User: The target is a lysozyme inhibitor LprI family protein.

Target sequence: MDSKISSNNIPHNKNFINSSNKQTSKNSKKAKIFKTKKQSYLNKLNSTETTLNTRLEKKFAGTTLEMRQAAEERYIIWDKHLNQIYSDLKNTLPINAINNLKKEQIKWISNRDKEAQKKSDLFKGGSIMPIQNLMSIGNSTKKRCYELVNKYMD

Starting binder sequence: MSRRERVRRLLRRLRRRARRSRNDDDFFAFFLAVYKRARDNPDDKSLALVAFRFYIRFLMNRRR

Modelled complex:
């Protein structure tokens, strides 16, 4: 008889009893509210963006070599997050959802790379062409991290 | 017109268009036109990099 209960029936504990069930004023230690996996990932991604923007600011204002290095580091960091998210989803989703996710990711990678190449080709091989490419794939990869978290995580 | 004035006008144009752009691709098209014009003008070559740096900051601050 769990038609209306989620994962919160056992023991009939806290979550929706919580408003009254938190014991005492000490029980209102609601500052210790648990975070969902989704919110934990969103917090991590937001923190990463802030850290990268602060850390890389001077390189993006520097030489084109420094800009390329910054764009590459930024992409590598977002790619690492995407790989962690993808691995986590493969460990938690049902097999049909995993198969769909795999197809989505293959298509997404192809589209990302094609669109980045189309944009960078418009610069006709100057020193900013590889910077533009790295910024395009980095930005797309960042957006994909958020998309997967929002779409597949609770 | 001085280089400093041209830089200030360029940044004002870029900021105004960034605020009105619906998405990254819309702003990219405008940025690209500005970049190429500056790159191809001998008096304005340094402005091309100014435009590109603005575009990089625009991308870094977008969430969409």
């Amino acid at each position: 008889m769990d038609s209306k209960i989620s994962s919160n029936n056992i023991p009939h504990n806290k979550n929706f009893i919580n408003s009254s069930n938190k014991q005492t004023s000490k029980n209102s230690k609601k500052a210790k509210i648990f975070k969902t996996k989704k919110q934990s990932y969103l917090n991590k991604l937001n923190s990463t963006e802030t850290t990268l923007n602060t850390r890389l600011e001077k390189k993006f204002a520097g030489t084109t070599l420094e800009m390329r290095q910054a764009a590459e580091e930024r992409y590598i960091i977002w790619d690492k997050h995407l790989n962690q998210i993808y691995s986590d989803l493969k460990n938690t989703l049902p097999i049909n959802a995993i198969n769909n996710l795999k197809k989505e990711q293959i298509k997404w990678i192809s589209n990302r790379d094609k669109e980045a190449q189309k944009k960078s080709d418009l610069f006709k091989g100057g020193s900013i062409m590889p910077i533009q490419n790295l910024m395009s794939i980095g930005n797309s990869t960042k957006k994909r991290c958020y998309e997967l978290v929002n779409k597949y995580m609770d | 017109m001085s280089r400093r004035e041209r830089v200030r006008r360029l940044l004002r144009r870029l900021r105004r268009r960034a605020r009105r752009s619906r998405n990254d691709d819309d702003f990219f098209a405008f940025f690209l036109a500005v970049y190429k014009r500056a790159r191809d003008n001998p008096d304005d070559k340094s402005l091309a990099l100014v435009a590109f740096r603005f575009y990089i900051r625009f991308l870094m601050n977008r969430r969409r």

All structures and binding outcomes discussed here are computed predictions, not measurements.

Can you tell me how binding shifts, if at all, with the I56V variant of this binder?

Reply: It is predicted to shift upward. I56, in the binder's third helix, rests against target F60 and M135. Valine keeps those partners and also meets target M67. It is still branched and hydrophobic but one carbon smaller, which may let the helix settle more comfortably into this nonpolar patch. The I56V variant becomes the working design.

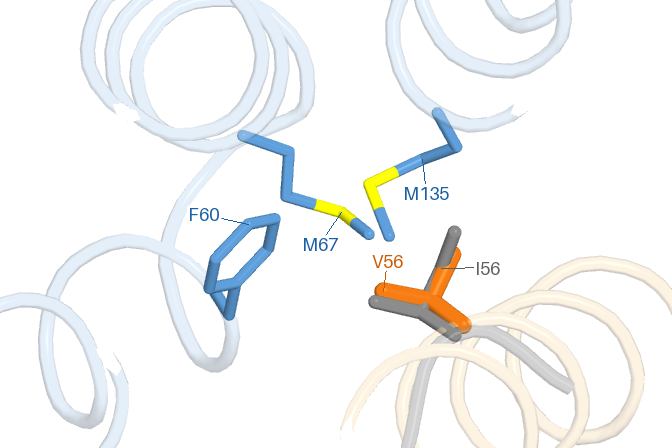
Close-up of I56V with target F60, M67 and M135, showing the old side chain in gray, the new one in orange and target residues in blue. These views use one predicted model apiece and draw its polar contacts as dashes; the text counts only contacts that most of the models share.

User: Would K36R be considered an affinity-maturing mutation?

Reply: No, predicted affinity stays about flat. Whether lysine or arginine, this residue in the binder's second helix only grazes target L122. The swap preserves the positive charge and adds no interaction, and the working design keeps K36.

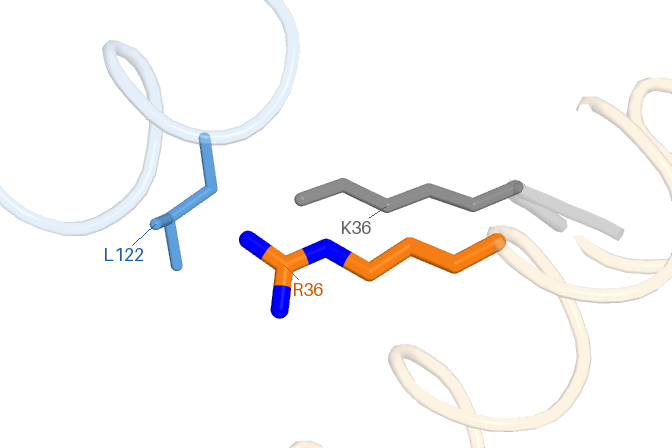
Close-up of K36R with target L122.

User: Does combining S21A, D24E, K36R and N61H leave binding unchanged?

Reply: No, modelled binding goes up. In the working design, D24 in the second helix has no stable partner, whereas E24 forms a hydrogen bond with target N139 and a salt bridge with target K143. Glutamate's extra carbon plausibly gives the charge the reach it needs. In the third helix, binder N61 only brushes target N53, while the H61 ring lies against it.

Binder loop position 21 makes no lasting contact before or after, and position 36 still just skims target L122. E24 and H61 are the likeliest contributors, but this trial isolates neither. All four mutations enter the working design.

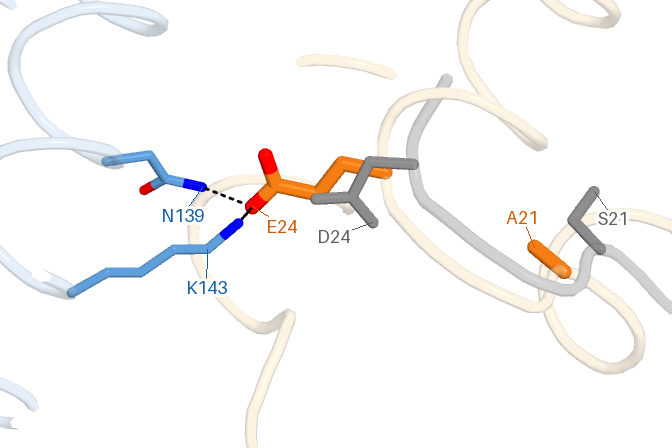
Close-up of D24E and S21A with target N139 and K143.

User: Any binding penalty from E24D, F28L, R57D and R62Y together?

Reply: Yes, a large predicted penalty. In the binder's second helix, shortening E24 gives up its bonds to target N139 and K143, leaving a faint touch on target K119. Binder F28 spreads across target K119, L122 and F123, but the smaller leucine holds only K119. In the third helix, R57D removes a salt bridge to target E57 and puts a like charge in its vicinity. Binder loop residue R62 lightly touches target E49 and K142, and tyrosine finds no stable partner.

Elsewhere, binder R36 gains a hydrogen bond to the target L122 backbone, binder F52 trades target Q132 for F123, and binder M60 loses its backbone hydrogen bond to target N53. No single mutation can be assigned the blame, and none is kept.

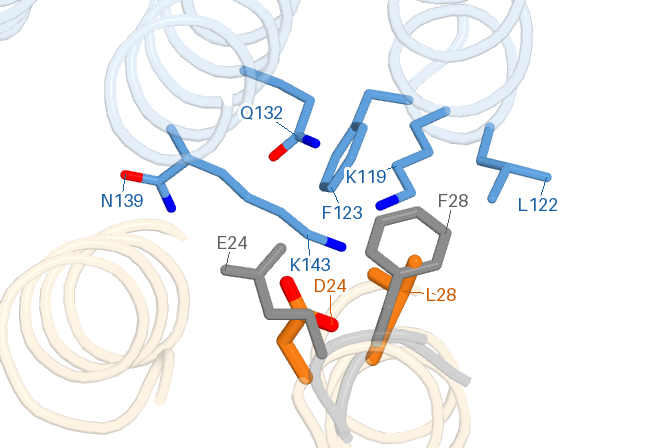
Close-up of F28L and E24D with target K119, L122, F123, Q132, N139 and K143.

User: How does binding shift, if at all, with Y55D?

Reply: It shifts sharply downward in the prediction. Y55, in the binder's third helix, hardly reaches target Q132, so its direct contact does not explain the drop. The aspartate variant cannot be placed reliably on the target. One possibility is that the aromatic ring supports the binder's own fold, which a short, charged residue with poor helix propensity would unsettle. Y55 stays.

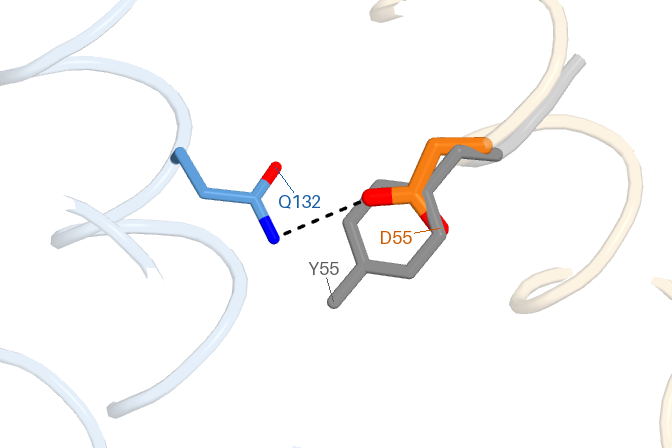
Close-up of Y55D with target Q132.

User: Would R63Q count as affinity-maturing?

Reply: No, computed affinity is essentially level. Binder loop residue R63 lies against target E49 and forms a salt bridge with it, while neutral glutamine has no persistent contact. The bridge appears dispensable, perhaps because a charge pair near a flexible chain end gains little over interacting with water. The working design retains R63.

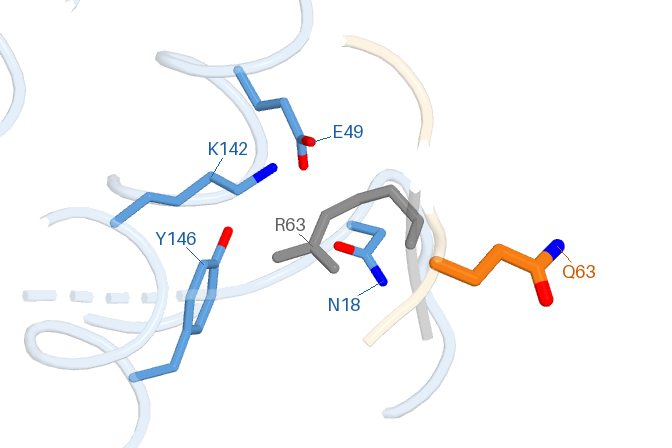
Close-up of R63Q with target N18, E49, K142 and Y146.

User: Does R53L leave binding unchanged?

Reply: No, predicted binding goes down steeply. R53, in the binder's third helix, leans on target M67 and donates a hydrogen bond to the backbone of target G62, in a loop. Leucine preserves the M67 contact, but its side chain cannot form hydrogen bonds. This suggests that arginine's long reach and polar tip provide an anchor that hydrophobic contact alone cannot replace. R53 stays.

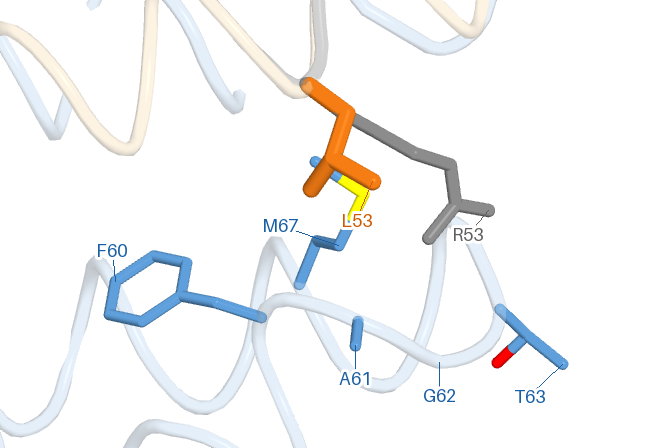
Close-up of R53L with target F60, A61, G62, T63 and M67.

User: Any binding penalty from Y35A?

Reply: Yes, a penalty is predicted. Y35, in the binder's second helix, covers target F123 and I128, and alanine is too short to engage them. A backbone hydrogen bond from binder L59 to target N139 also disappears. Uncovering that hydrophobic surface is the likely cost, and the working design keeps Y35.

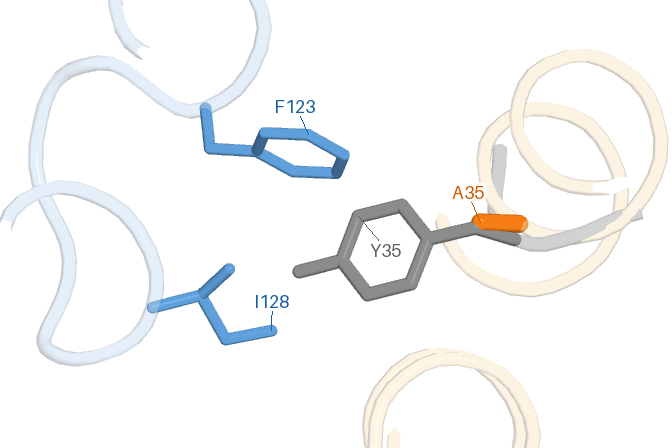
Close-up of Y35A with target F123 and I128.

User: Could you tell me how binding shifts, if at all, with F31M?

Reply: The modelled shift is upward. Position 31 in the binder's second helix sits against target F123 with either side chain, so the contact changes lie elsewhere. Binder F52 now reaches target F123, binder R53 adds a hydrogen bond to the target F60 backbone, and binder R64 settles on target Y146.

In exchange, binder V56 leaves target M67, binder R57 loses its salt bridge to target E57, and binder L59 loses its backbone hydrogen bond to target N139. Flexible methionine may allow a better overall seating than the rigid ring does. F31M joins the working design.

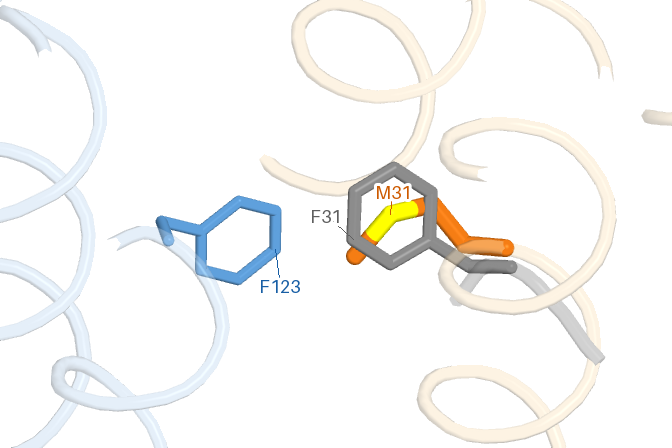
Close-up of F31M with target F123.

User: Would R39A be considered an affinity-maturing mutation?

Reply: No, expected affinity stays roughly flat. Neither arginine nor alanine at this position in the binder's second helix engages the target consistently, so trimming the side chain seems to remove nothing the interface uses. The mutation is not carried forward.

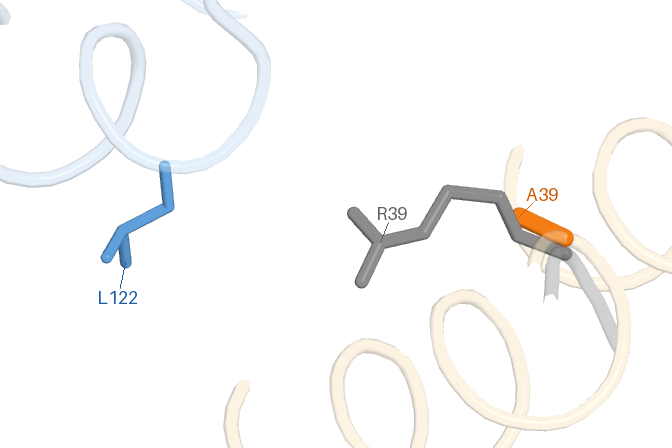
Close-up of R39A with target L122.

User: Does N23D leave binding unchanged?

Reply: Yes, it is about unchanged in the prediction. This binder loop residue has no lasting target contact in either form. Although its neighbor E24 pairs with a target lysine, the added negative charge finds no partner of its own. N23 stays.

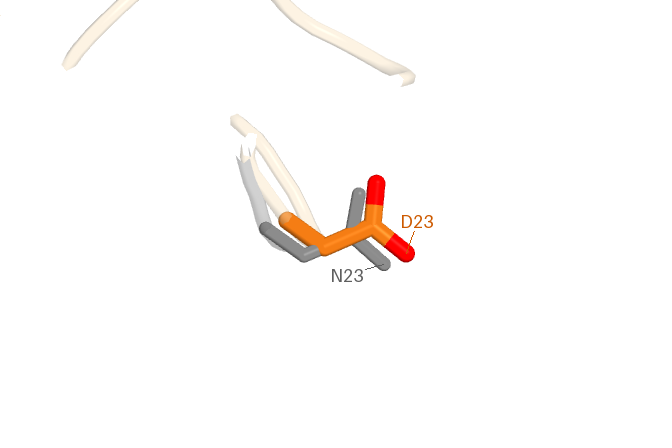
Close-up of N23D, with no target residue near enough to be drawn.

User: Any binding penalty from M60F?

Reply: Yes, the computed penalty is large. M60, in the binder's third helix, fits against target N53 and F60 and makes a backbone hydrogen bond to that asparagine. Phenylalanine keeps all of this and also reaches target R74 and M135, while binder H61 loses its hold on target N53.

The contacts alone do not account for so large a drop. The bulky, rigid ring may crowd a site that methionine can adapt to, so touching more of the target need not mean fitting it better. The working design keeps M60.

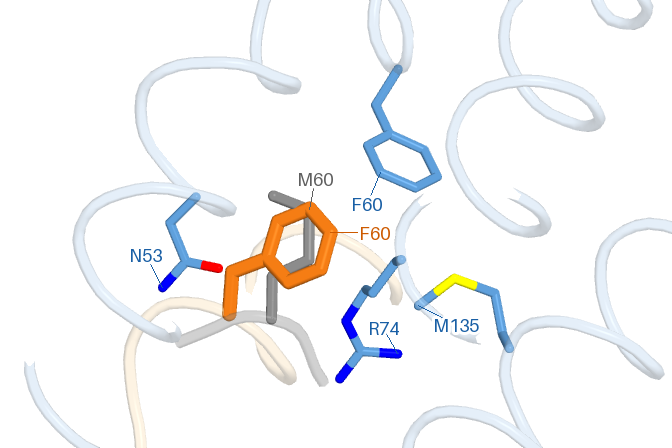
Close-up of binder M60F with target N53, F60, R74 and M135.

User: How does binding shift, if at all, with M31V, L32N, Y35I and R53F together?

Reply: It is predicted to shift far downward. The variant has no reliable placement on the target, so only the old contacts offer clues. In the binder's second helix, M31, L32 and Y35 gather around target F123, with L32 also on target L122 and Y35 on target I128. Valine and isoleucine have less reach than the residues they replace, and asparagine brings a polar group to a hydrophobic patch.

In the third helix, R53F removes the side chain that hydrogen-bonds to the backbone of target F60 and G62. The earlier Y35A and R53L trials make those binder positions plausible contributors, but the effects cannot be separated here. None of these mutations is kept.

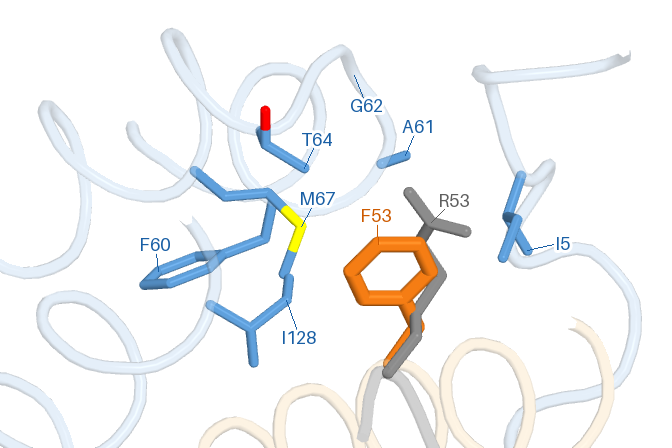
Close-up of R53F with target I5, F60, A61, G62, T64, M67 and I128.

User: Would A29D count as affinity-maturing?

Reply: No, modelled affinity stays about where it is. Position 29 in the binder's second helix has no stable target partner as alanine or aspartate. The salt bridge between binder R57 and target E57 reappears, with no evident benefit. A29 stays.

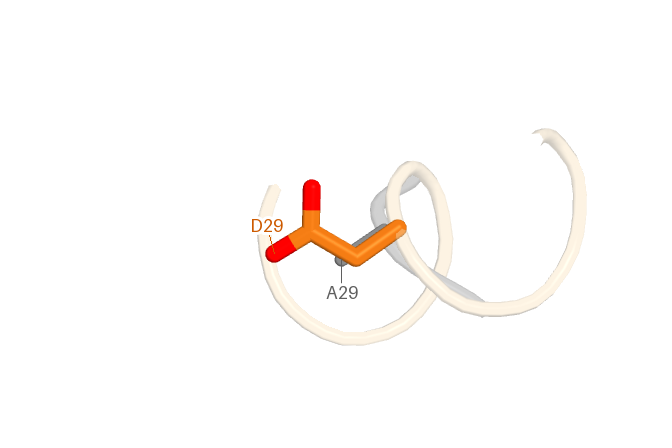
Close-up of A29D, with no target residue within drawing range.

User: Does L59I leave binding unchanged?

Reply: Yes, predicted binding is essentially the same. Leucine and isoleucine each rest on target M135 from the binder's third helix, suggesting that this spot accepts either branching pattern in a hydrophobic residue of that size. Binder R57 again regains its bridge to target E57. The working design keeps L59.

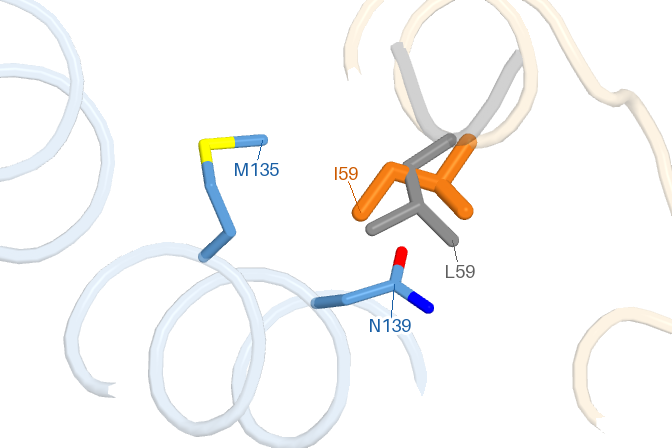
Close-up of L59I with target M135 and N139.

User: Any binding penalty from R57L?

Reply: None is predicted, and no bonus either. R57, in the binder's third helix, only brushes target E57 in the working design, and leucine only brushes target F60. Binder R62 loses its backbone hydrogen bond to target K142 at no apparent cost. Position 57 looks peripheral, and the mutation is not adopted.

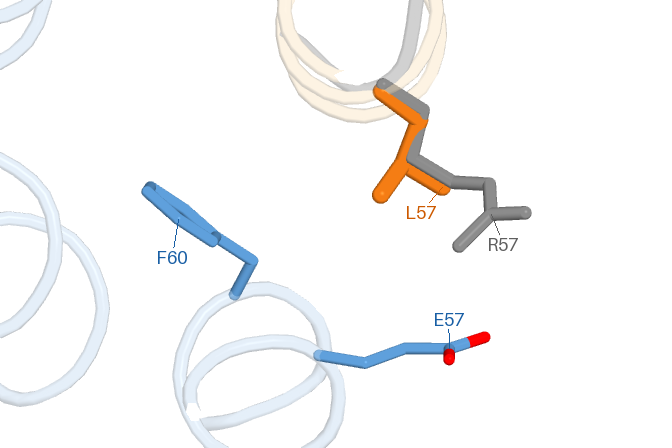
Close-up of binder R57L with target E57 and F60.

User: Which design is best overall, and what does this target want from a binder?

Reply: The best is the working design carrying S21A, D24E, F31M, K36R, I56V and N61H. It is predicted to bind far better than the starting binder, and its interface is modelled with confidence.

Final binder sequence: MSRRERVRRLLRRLRRRARRARNEDDFFAFMLAVYRRARDNPDDKSLALVAFRFYVRFLMHRRR

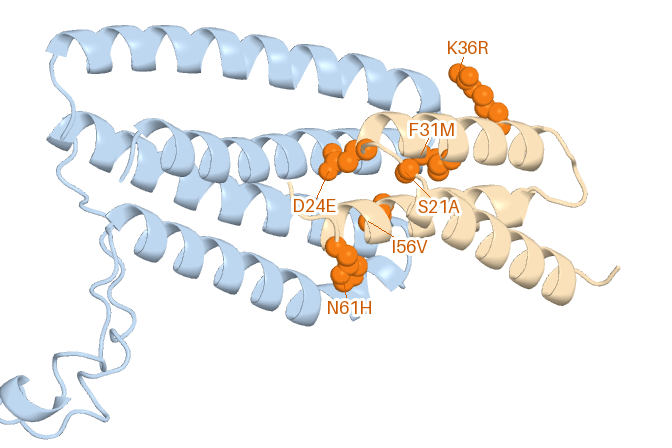
The whole final complex, with the target in pale blue, the binder in pale orange and side chains that differ from the start as orange spheres.

The predictions favor a hydrophobic face built from the binder's second and third helices. Binder F28, M31, L32 and Y35 cover the target patch around L122, F123 and I128, with flexible methionine preferred over phenylalanine at 31 and a large ring over alanine at 35. Binder F52 spans target M67, F123, I128, I131 and Q132, though no trial varies it. Around target F60 and M135, modest size is favored in the binder: valine at 56, leucine or isoleucine at 59, and methionine at 60.

Among polar contacts, the best supported is binder R53 bonding to the backbone of target F60 and G62. Binder E24 reaching target N139 and K143, and binder H61 against target N53, also look useful, though that evidence comes from combined mutations. Binder positions 23, 29, 36, 39, 57 and 63 tolerate the single mutations tried, and salt bridges to target E49 and E57 seem to matter little.

In the binder, the predictions argue against making R53 purely hydrophobic, putting a bulky ring at 60, trimming Y35, or replacing Y55 with aspartate, even though that tyrosine scarcely meets the target.